The target was human epididymal-specific lipocalin-6, with this sequence: VWLGRLDPEQLLGPWYVLAVASREKGFAMEKDMKNVVGVVVTLTPENNLRTLSSQHGLGGCDQSVMDLIKRNSGWVFENPSIGVLELWVLATNFRDYAIIFTQLEFGDEPFNTVELYSLTETASQEAMGLFTKWSRSLGFLSQ

The starting design was a helical minibinder of 76 residues: QSNREFFRENGGSEELMRAFLEYLQERMRELEERLEELLEAAGSMDPEEFRREYRRIIRRMENVSDLIQSVERALQ

Here is the predicted structure of the unmutated complex.
Amino acid sequence: VWLGRLDPEQLLGPWYVLAVASREKGFAMEKDMKNVVGVVVTLTPENNLRTLSSQHGLGGCDQSVMDLIKRNSGWVFENPSIGVLELWVLATNFRDYAIIFTQLEFGDEPFNTVELYSLTETASQEAMGLFTKWSRSLGFLSQ
Amino acid sequence: QSNREFFRENGGSEELMRAFLEYLQERMRELEERLEELLEAAGSMDPEEFRREYRRIIRRMENVSDLIQSVERALQ
């Protein structure tokens, strides 16, 4: 309950996504999760999250903006373009990294990831260790 | 207990894994409640809409169940 009520403001700021792991059974289409080079999270006036992400696209660096509308008292957000997103902060030092579990419901199929978000371009040993531990515990394949 | 205090004390520990397990169990209870509500509404729903929603809930429950099992094995 307390972790499901993590204040979204704690996710604000710029992040590098340094590692991604996903479920093996769902891997066929997503074994190599898209590399997100950077994500900037801000708070909208309505207290929703807004993300600006940069990632490699077909012809170069793609940028996208998504607004995630908080739907319940918990960490379930919906976005018209991608569906219902659940997220859980698995670990963070509230300073320079976070390990994020996500579940995306697109159509009828849930898709899960664990990601390492970091303020720095390289992961500390602590951050990478926690990412690896959570990925293994959930049975996910890491990149 | 505040989120900051909990994470400072428990980052990466078995305690956080148990907290995540409790979260997953709560998600399962919520899905069970949604399923009950759907079944109660079945007679007043379009049959195709009912089948779609039923499949969605069941697949979510299966996914959460798999995650619960994985975490339980990791805690052994």

The site centred on a hydrophobic patch formed by target Trp88, Leu90, Phe101, Trp134 and Leu138, against which the binder's second helix placed Phe20. The target's N-terminal residues, including Trp2, bordered one side. On another, its acidic Glu86, Glu105 and Glu109 met arginines from the binder's second and third helices. All structures, and the direction of every change in binding, came from computation and were not checked by experiment.

The first mutant combined N3L and L16D, and computed binding went up. Binder position 3 made no lasting contact before or after. Leu16 had lain against target Trp2 and Leu3, whereas Asp16 met Val1 and Trp134, and binder Glu22 now reached Trp2. The second helix may have settled better along the target's N terminus, though neither mutation was isolated. Both were carried forward.

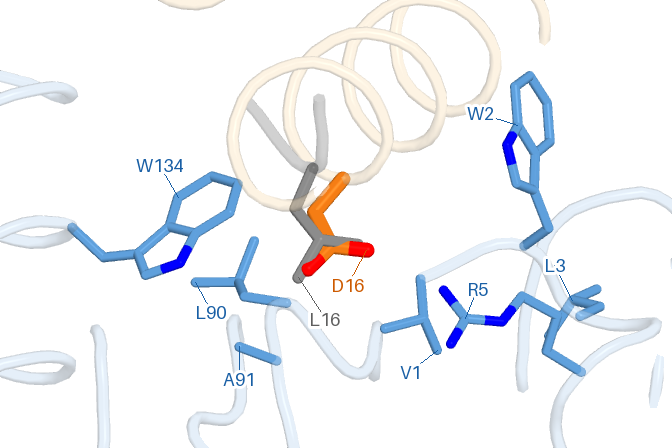
L16D near target Val1, Trp2 and Trp134, with the old side chain gray, the new one orange and target residues blue. Only one of the repeated predictions is pictured each time, with dashes for its possible hydrogen bonds; the text counts only contacts that most of the models share.

R27K with S70N left computed binding about level with the best design so far, and neither was kept. Lys27 preserved the arginine's salt bridge to target Glu86. Asn70 stayed against target Leu138 and added a hydrogen bond to its backbone, without evident benefit to the pair.

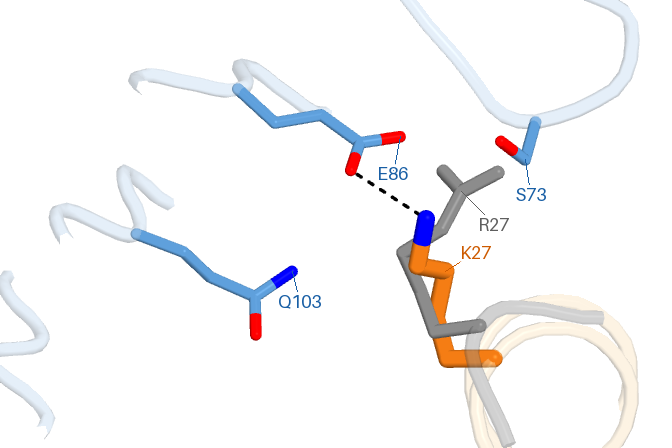
R27K beside target Ser73, Glu86 and Gln103.

D16L, M17L, V64T and Q69K together were predicted to be harmless, but were not adopted. Leu16 exchanged target Val1 for Trp2, and Leu17 touched target Trp134 as methionine had, a conservative hydrophobic swap. Binder Thr64 and Lys69 had no stable partners. A new hydrogen bond from binder Tyr23 to target Gln103 may have offset contacts lost at the target's N terminus.

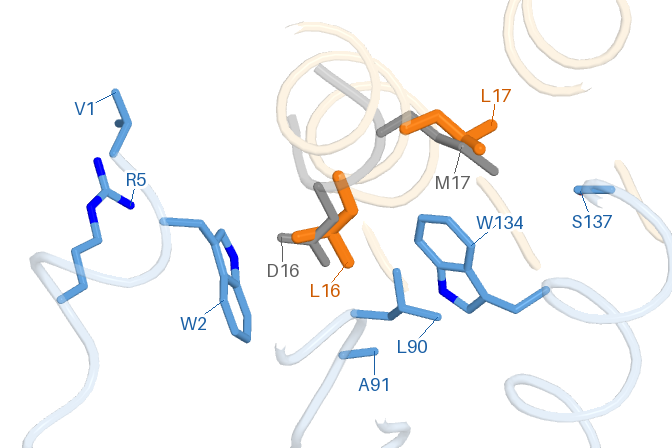
D16L and M17L near target Val1, Trp2 and Trp134.

The mutant carrying R60M and S70N was less likely to bind, by the model, and was dropped. Met60 lay against target Glu105 and Pro110 but could not replace the arginine's salt bridge to Glu105, while Asn70 again bonded to the target backbone. The lost charge pair was one possible cause; binder Asp16 also moved from target Val1 and Trp134 to Trp2.

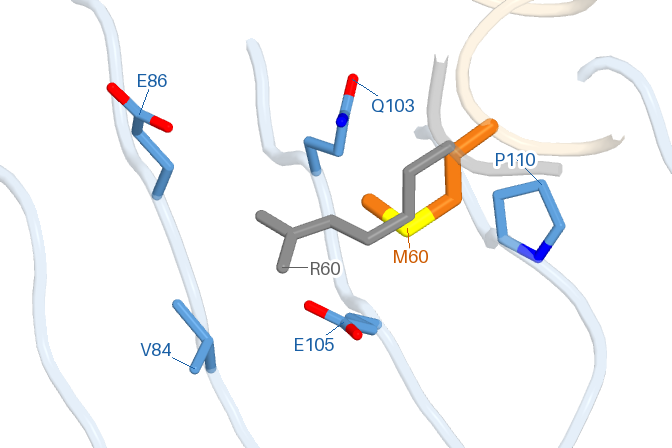
R60M among target Glu86, Glu105 and Pro110.

R4E, F7Y, R27K and S70N were jointly predicted to be helpful, and all entered the best design so far. Lys27 held target Glu86, and Asn70 bonded to the backbone of target Leu138. Since that pair had made no difference by itself, the first-helix mutations presumably contributed. Neither Glu4 nor Tyr7 touched the target consistently, so the contacts did not explain how.

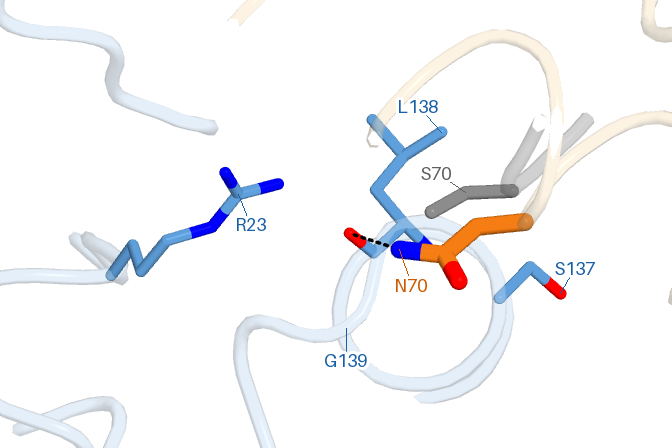
S70N beside target Ser137, Leu138 and Gly139.

With D16V, A19W, R52N and D66E, computed binding went down, and the set was discarded. Trp19 spread over the target's N terminus to Trp88, Val16 lost target Val1, Asn52 remained peripheral, and Glu66 kept a salt bridge to target Arg23. The binder shifted, losing its links from Ser13 to target Lys133 and from Glu15 to target Trp2 and Arg5. A bulky indole in place of alanine may have displaced the helix.

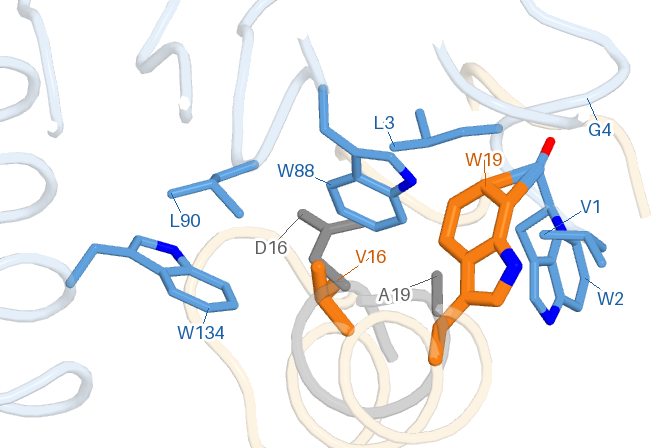
A19W and D16V near target Val1, Trp2, Trp88 and Trp134.

A19F, E22F, R59N and N70M were predicted to be harmful as a group and were not kept. Phe19 lost target Val1, and Phe22 lost target Trp2. Asn59 replaced a salt bridge to target Glu109 with hydrogen bonding, while Met70, lacking a side-chain donor, gave up the bond to the backbone of target Leu138. Any of these losses could have mattered.

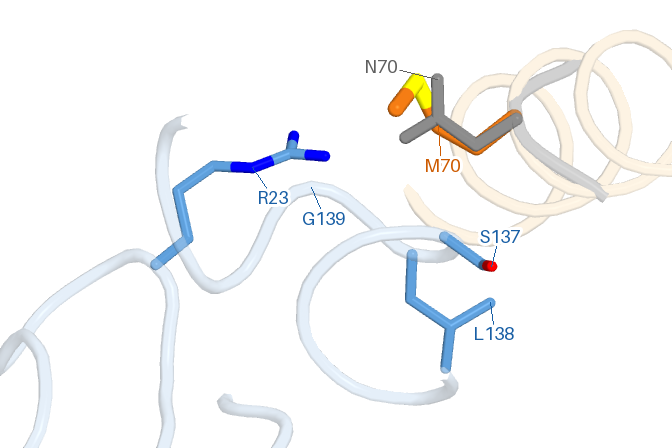
N70M near target Arg23, Leu138 and Gly139.

Pairing G11S with R60M made little difference to computed binding, so the best design so far stood. Loop position 11 remained without a steady partner. Met60 again traded the salt bridge with target Glu105 for nonpolar contact with Pro110, but binder Arg52 now paired with target Asp108, perhaps compensating.

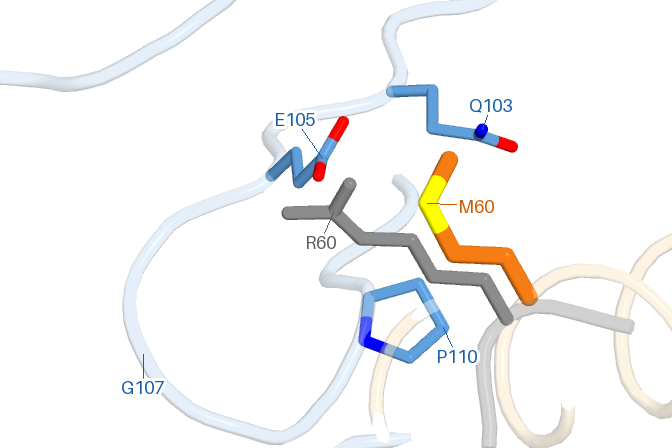
R60M beside target Glu105, Gly107 and Pro110.

E15W and R59K made the design less likely to bind, by the model, and were set aside. Lys59 conserved the salt bridge to target Glu109. Trp15 still touched target Arg5 but lost the glutamate's charge pairing with it, along with the contact to target Trp2. Position 15 therefore seemed the likelier cause, especially as neighbouring binder Ser13 and Asp16 lost contacts too.

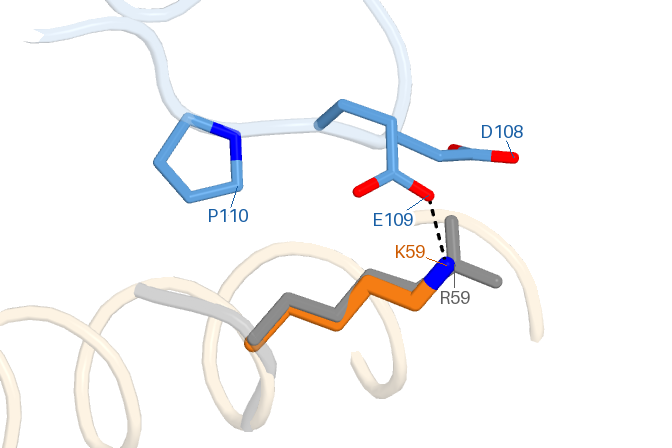
R59K beside target Asp108, Glu109 and Pro110.

For A19Y, F20V, R52N and R56H, computed binding fell steeply, and the mutant was rejected. It could not be placed reliably on the target, so its contacts were unknown. Phe20 had spanned the hydrophobic patch, which valine was probably too small to cover. However, tyrosine also added bulk at position 19, and the replaced Arg56 had held target Gly107 and Asp108.

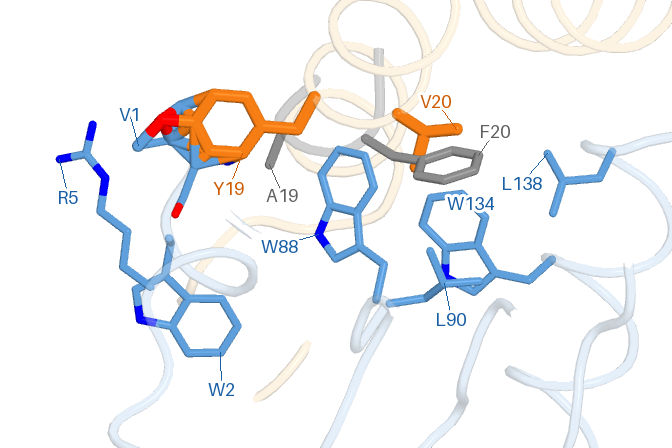
F20V and A19Y with target Trp2, Trp88, Leu90 and Trp134.

D16L and K27R, both returns to starting residues, were predicted to be very harmful together and were not retained. Leu16 only grazed the target, and binder Ser13 and Glu15 lost their polar links. Arg27 paired with target Glu86 and Glu105 but approached the like-charged Arg71. Because D16L had been tolerated earlier, its cost apparently depended on the surrounding sequence.

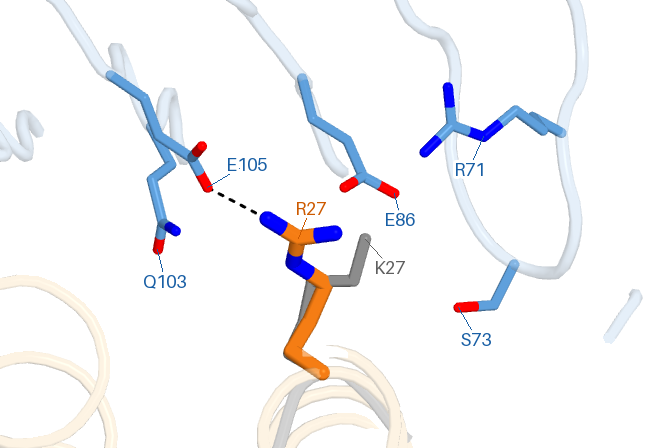
K27R among target Arg71, Glu86 and Glu105.

The M17G and R52N mutant was about as likely to bind as the best design so far, by the model, and did not replace it. Gly17 gave up most of the contact with target Trp134, and position 52 still only brushed target Asp108. New salt bridges, from binder Lys27 to target Glu105 and binder Arg55 to Asp108, may have balanced losses at the start of the second helix.

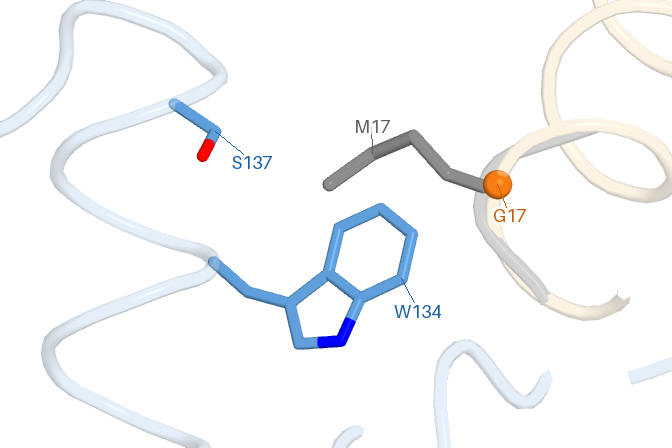
M17G beside target Trp134 and Ser137.

E15Y, A19L, E30L and R59G lowered computed binding and were left behind. Tyr15 lost hold of target Trp2 and Arg5, Leu19 exchanged target Val1 for Arg5, and Leu30 made no lasting contact. Gly59 removed the salt bridge to target Glu109 and may have loosened its own helix. Losing charge pairs on both flanks plausibly contributed.

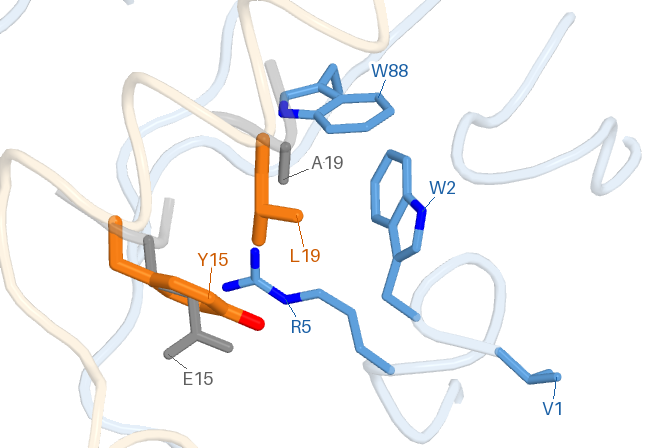
A19L and E15Y near target Val1, Trp2 and Arg5.

With A19V and F20I, the design was far less likely to bind, by the model, and neither mutation was kept. No dependable bound arrangement emerged. Both new residues were hydrophobic, but their β-branched side chains are less suited to helices, and isoleucine lacks the broad ring that had met target Trp88, Phe101 and Trp134. Hydrophobicity alone appeared insufficient here.

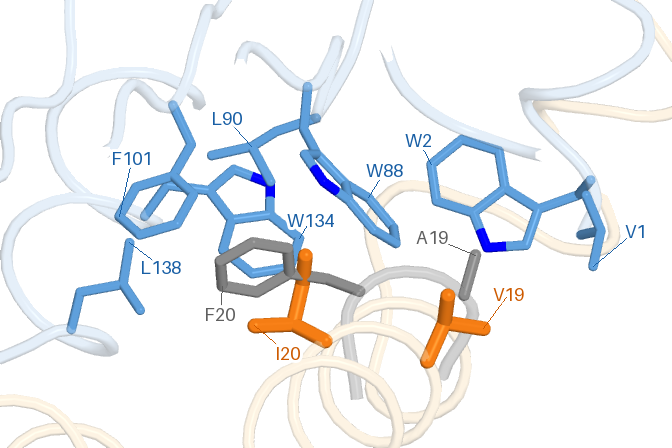
F20I and A19V with target Trp2, Trp88, Phe101 and Trp134.

The combination of D16H, M17K, E22A and N70R was predicted to be harmful and was dropped. His16 lost target Val1, and Ala22 lost target Trp2. Arg70 bonded to the backbone of target Leu138 and Gly139 but lay near target Arg23, while Lys17 approached target Lys133. Repulsion between positive charges may have outweighed the added hydrogen bonding.

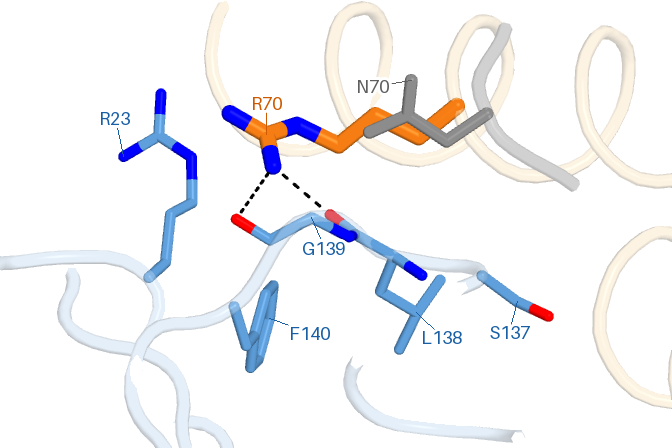
N70R beside target Arg23, Leu138 and Gly139.

When E9R accompanied R60M, computed binding went up slightly, and both joined the best design so far. Position 9 had no persistent contact either way, and Met60 again rested against target Glu105 and Pro110. R60M had now appeared in losing, neutral and winning mutants, so the small gain could not be assigned to it, and the contacts offered no clear explanation.

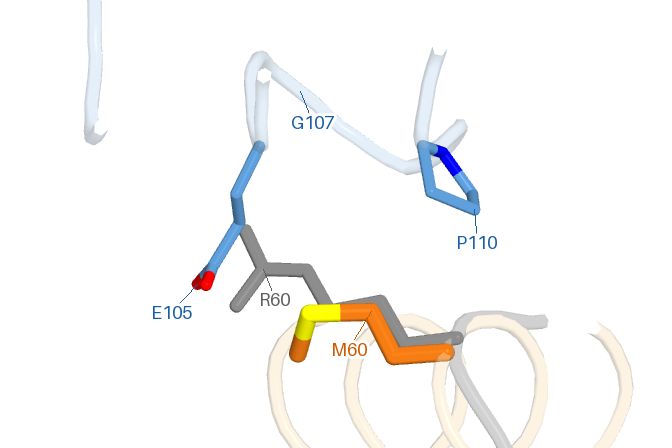
R60M with target Glu105, Gly107 and Pro110.

D16L with N70S sent computed binding sharply down, and the pair was rejected. Leu16 only skimmed target Leu90 and Trp134, and the shorter Ser70 lost the hydrogen bond to target Leu138. The binder shifted, its Ser13, Glu15 and Ala19 all losing contacts. The resemblance to the D16L and K27R mutant suggested that leucine unsettled this end of the helix in the later designs.

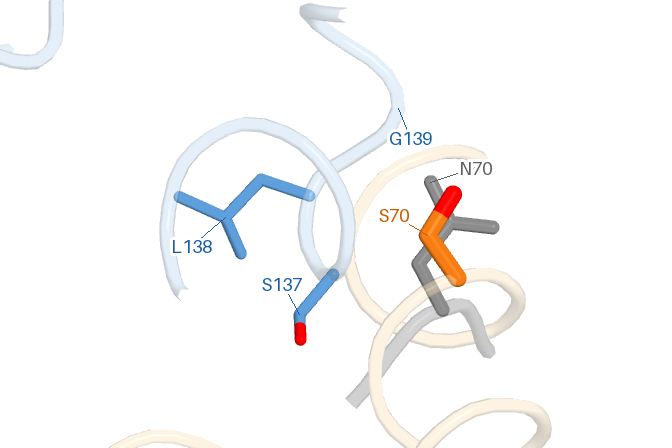
N70S beside target Ser137, Leu138 and Gly139.

M17S and A19K were predicted to be strongly harmful and were not carried forward. Ser17 still touched target Trp134, while Lys19 kept target Trp2 but lost Val1. Farther away, binder Asn63 lost its bond to target Arg23, and binder Leu67 left target Phe140. As even glycine had been tolerated at position 17, the long, charged Lys19 was the stronger suspect.

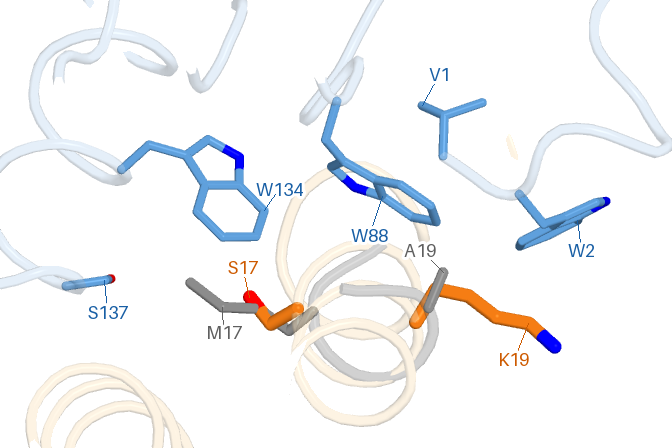
A19K and M17S near target Val1, Trp2 and Trp134.

The best design overall carried N3L, R4E, F7Y, E9R, L16D, R27K, R60M and S70N. By the model, it was far more likely to bind than the starting design, and its interface was predicted with confidence. Its sequence was: QSLEEFYRRNGGSEEDMRAFLEYLQEKMRELEERLEELLEAAGSMDPEEFRREYRRIIRMMENVSDLIQNVERALQ

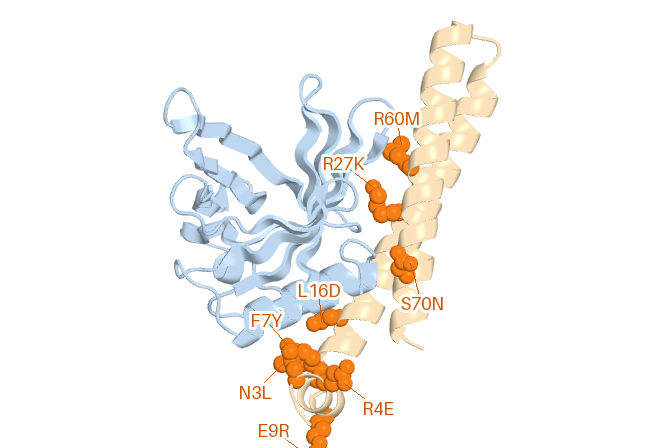
The final complex, with the target pale blue, the binder pale orange and side chains that differ from the start as orange spheres.

The predictions favored a binder with aromatic Phe20 on the target's hydrophobic patch, supported by binder Tyr23 and Leu67, and with small Ala19 against target Val1 and Trp2. Around that core they favored polar side chains: Asp16 near the target's N terminus, acidic Glu15 opposite target Arg5, and hydrogen bonds from Ser13 to target Lys133, Asn63 to target Arg23 and Asn112, and Asn70 to the backbone of target Leu138. Basic binder residues at 27, 34, 55, 56 and 59 matched the acidic flank formed by target Glu86, Glu105, Asp108 and Glu109, while positions 17 and 60 allowed some variety.

The predictions disfavored larger residues at binder position 19, branched aliphatic ones at 20, aromatic ones at 15, leucine at 16 in most settings, loss of the charge at 59, and positive charges near target Arg23 or Lys133. Each of these was seen only alongside other mutations, so they remained inferences about what to avoid.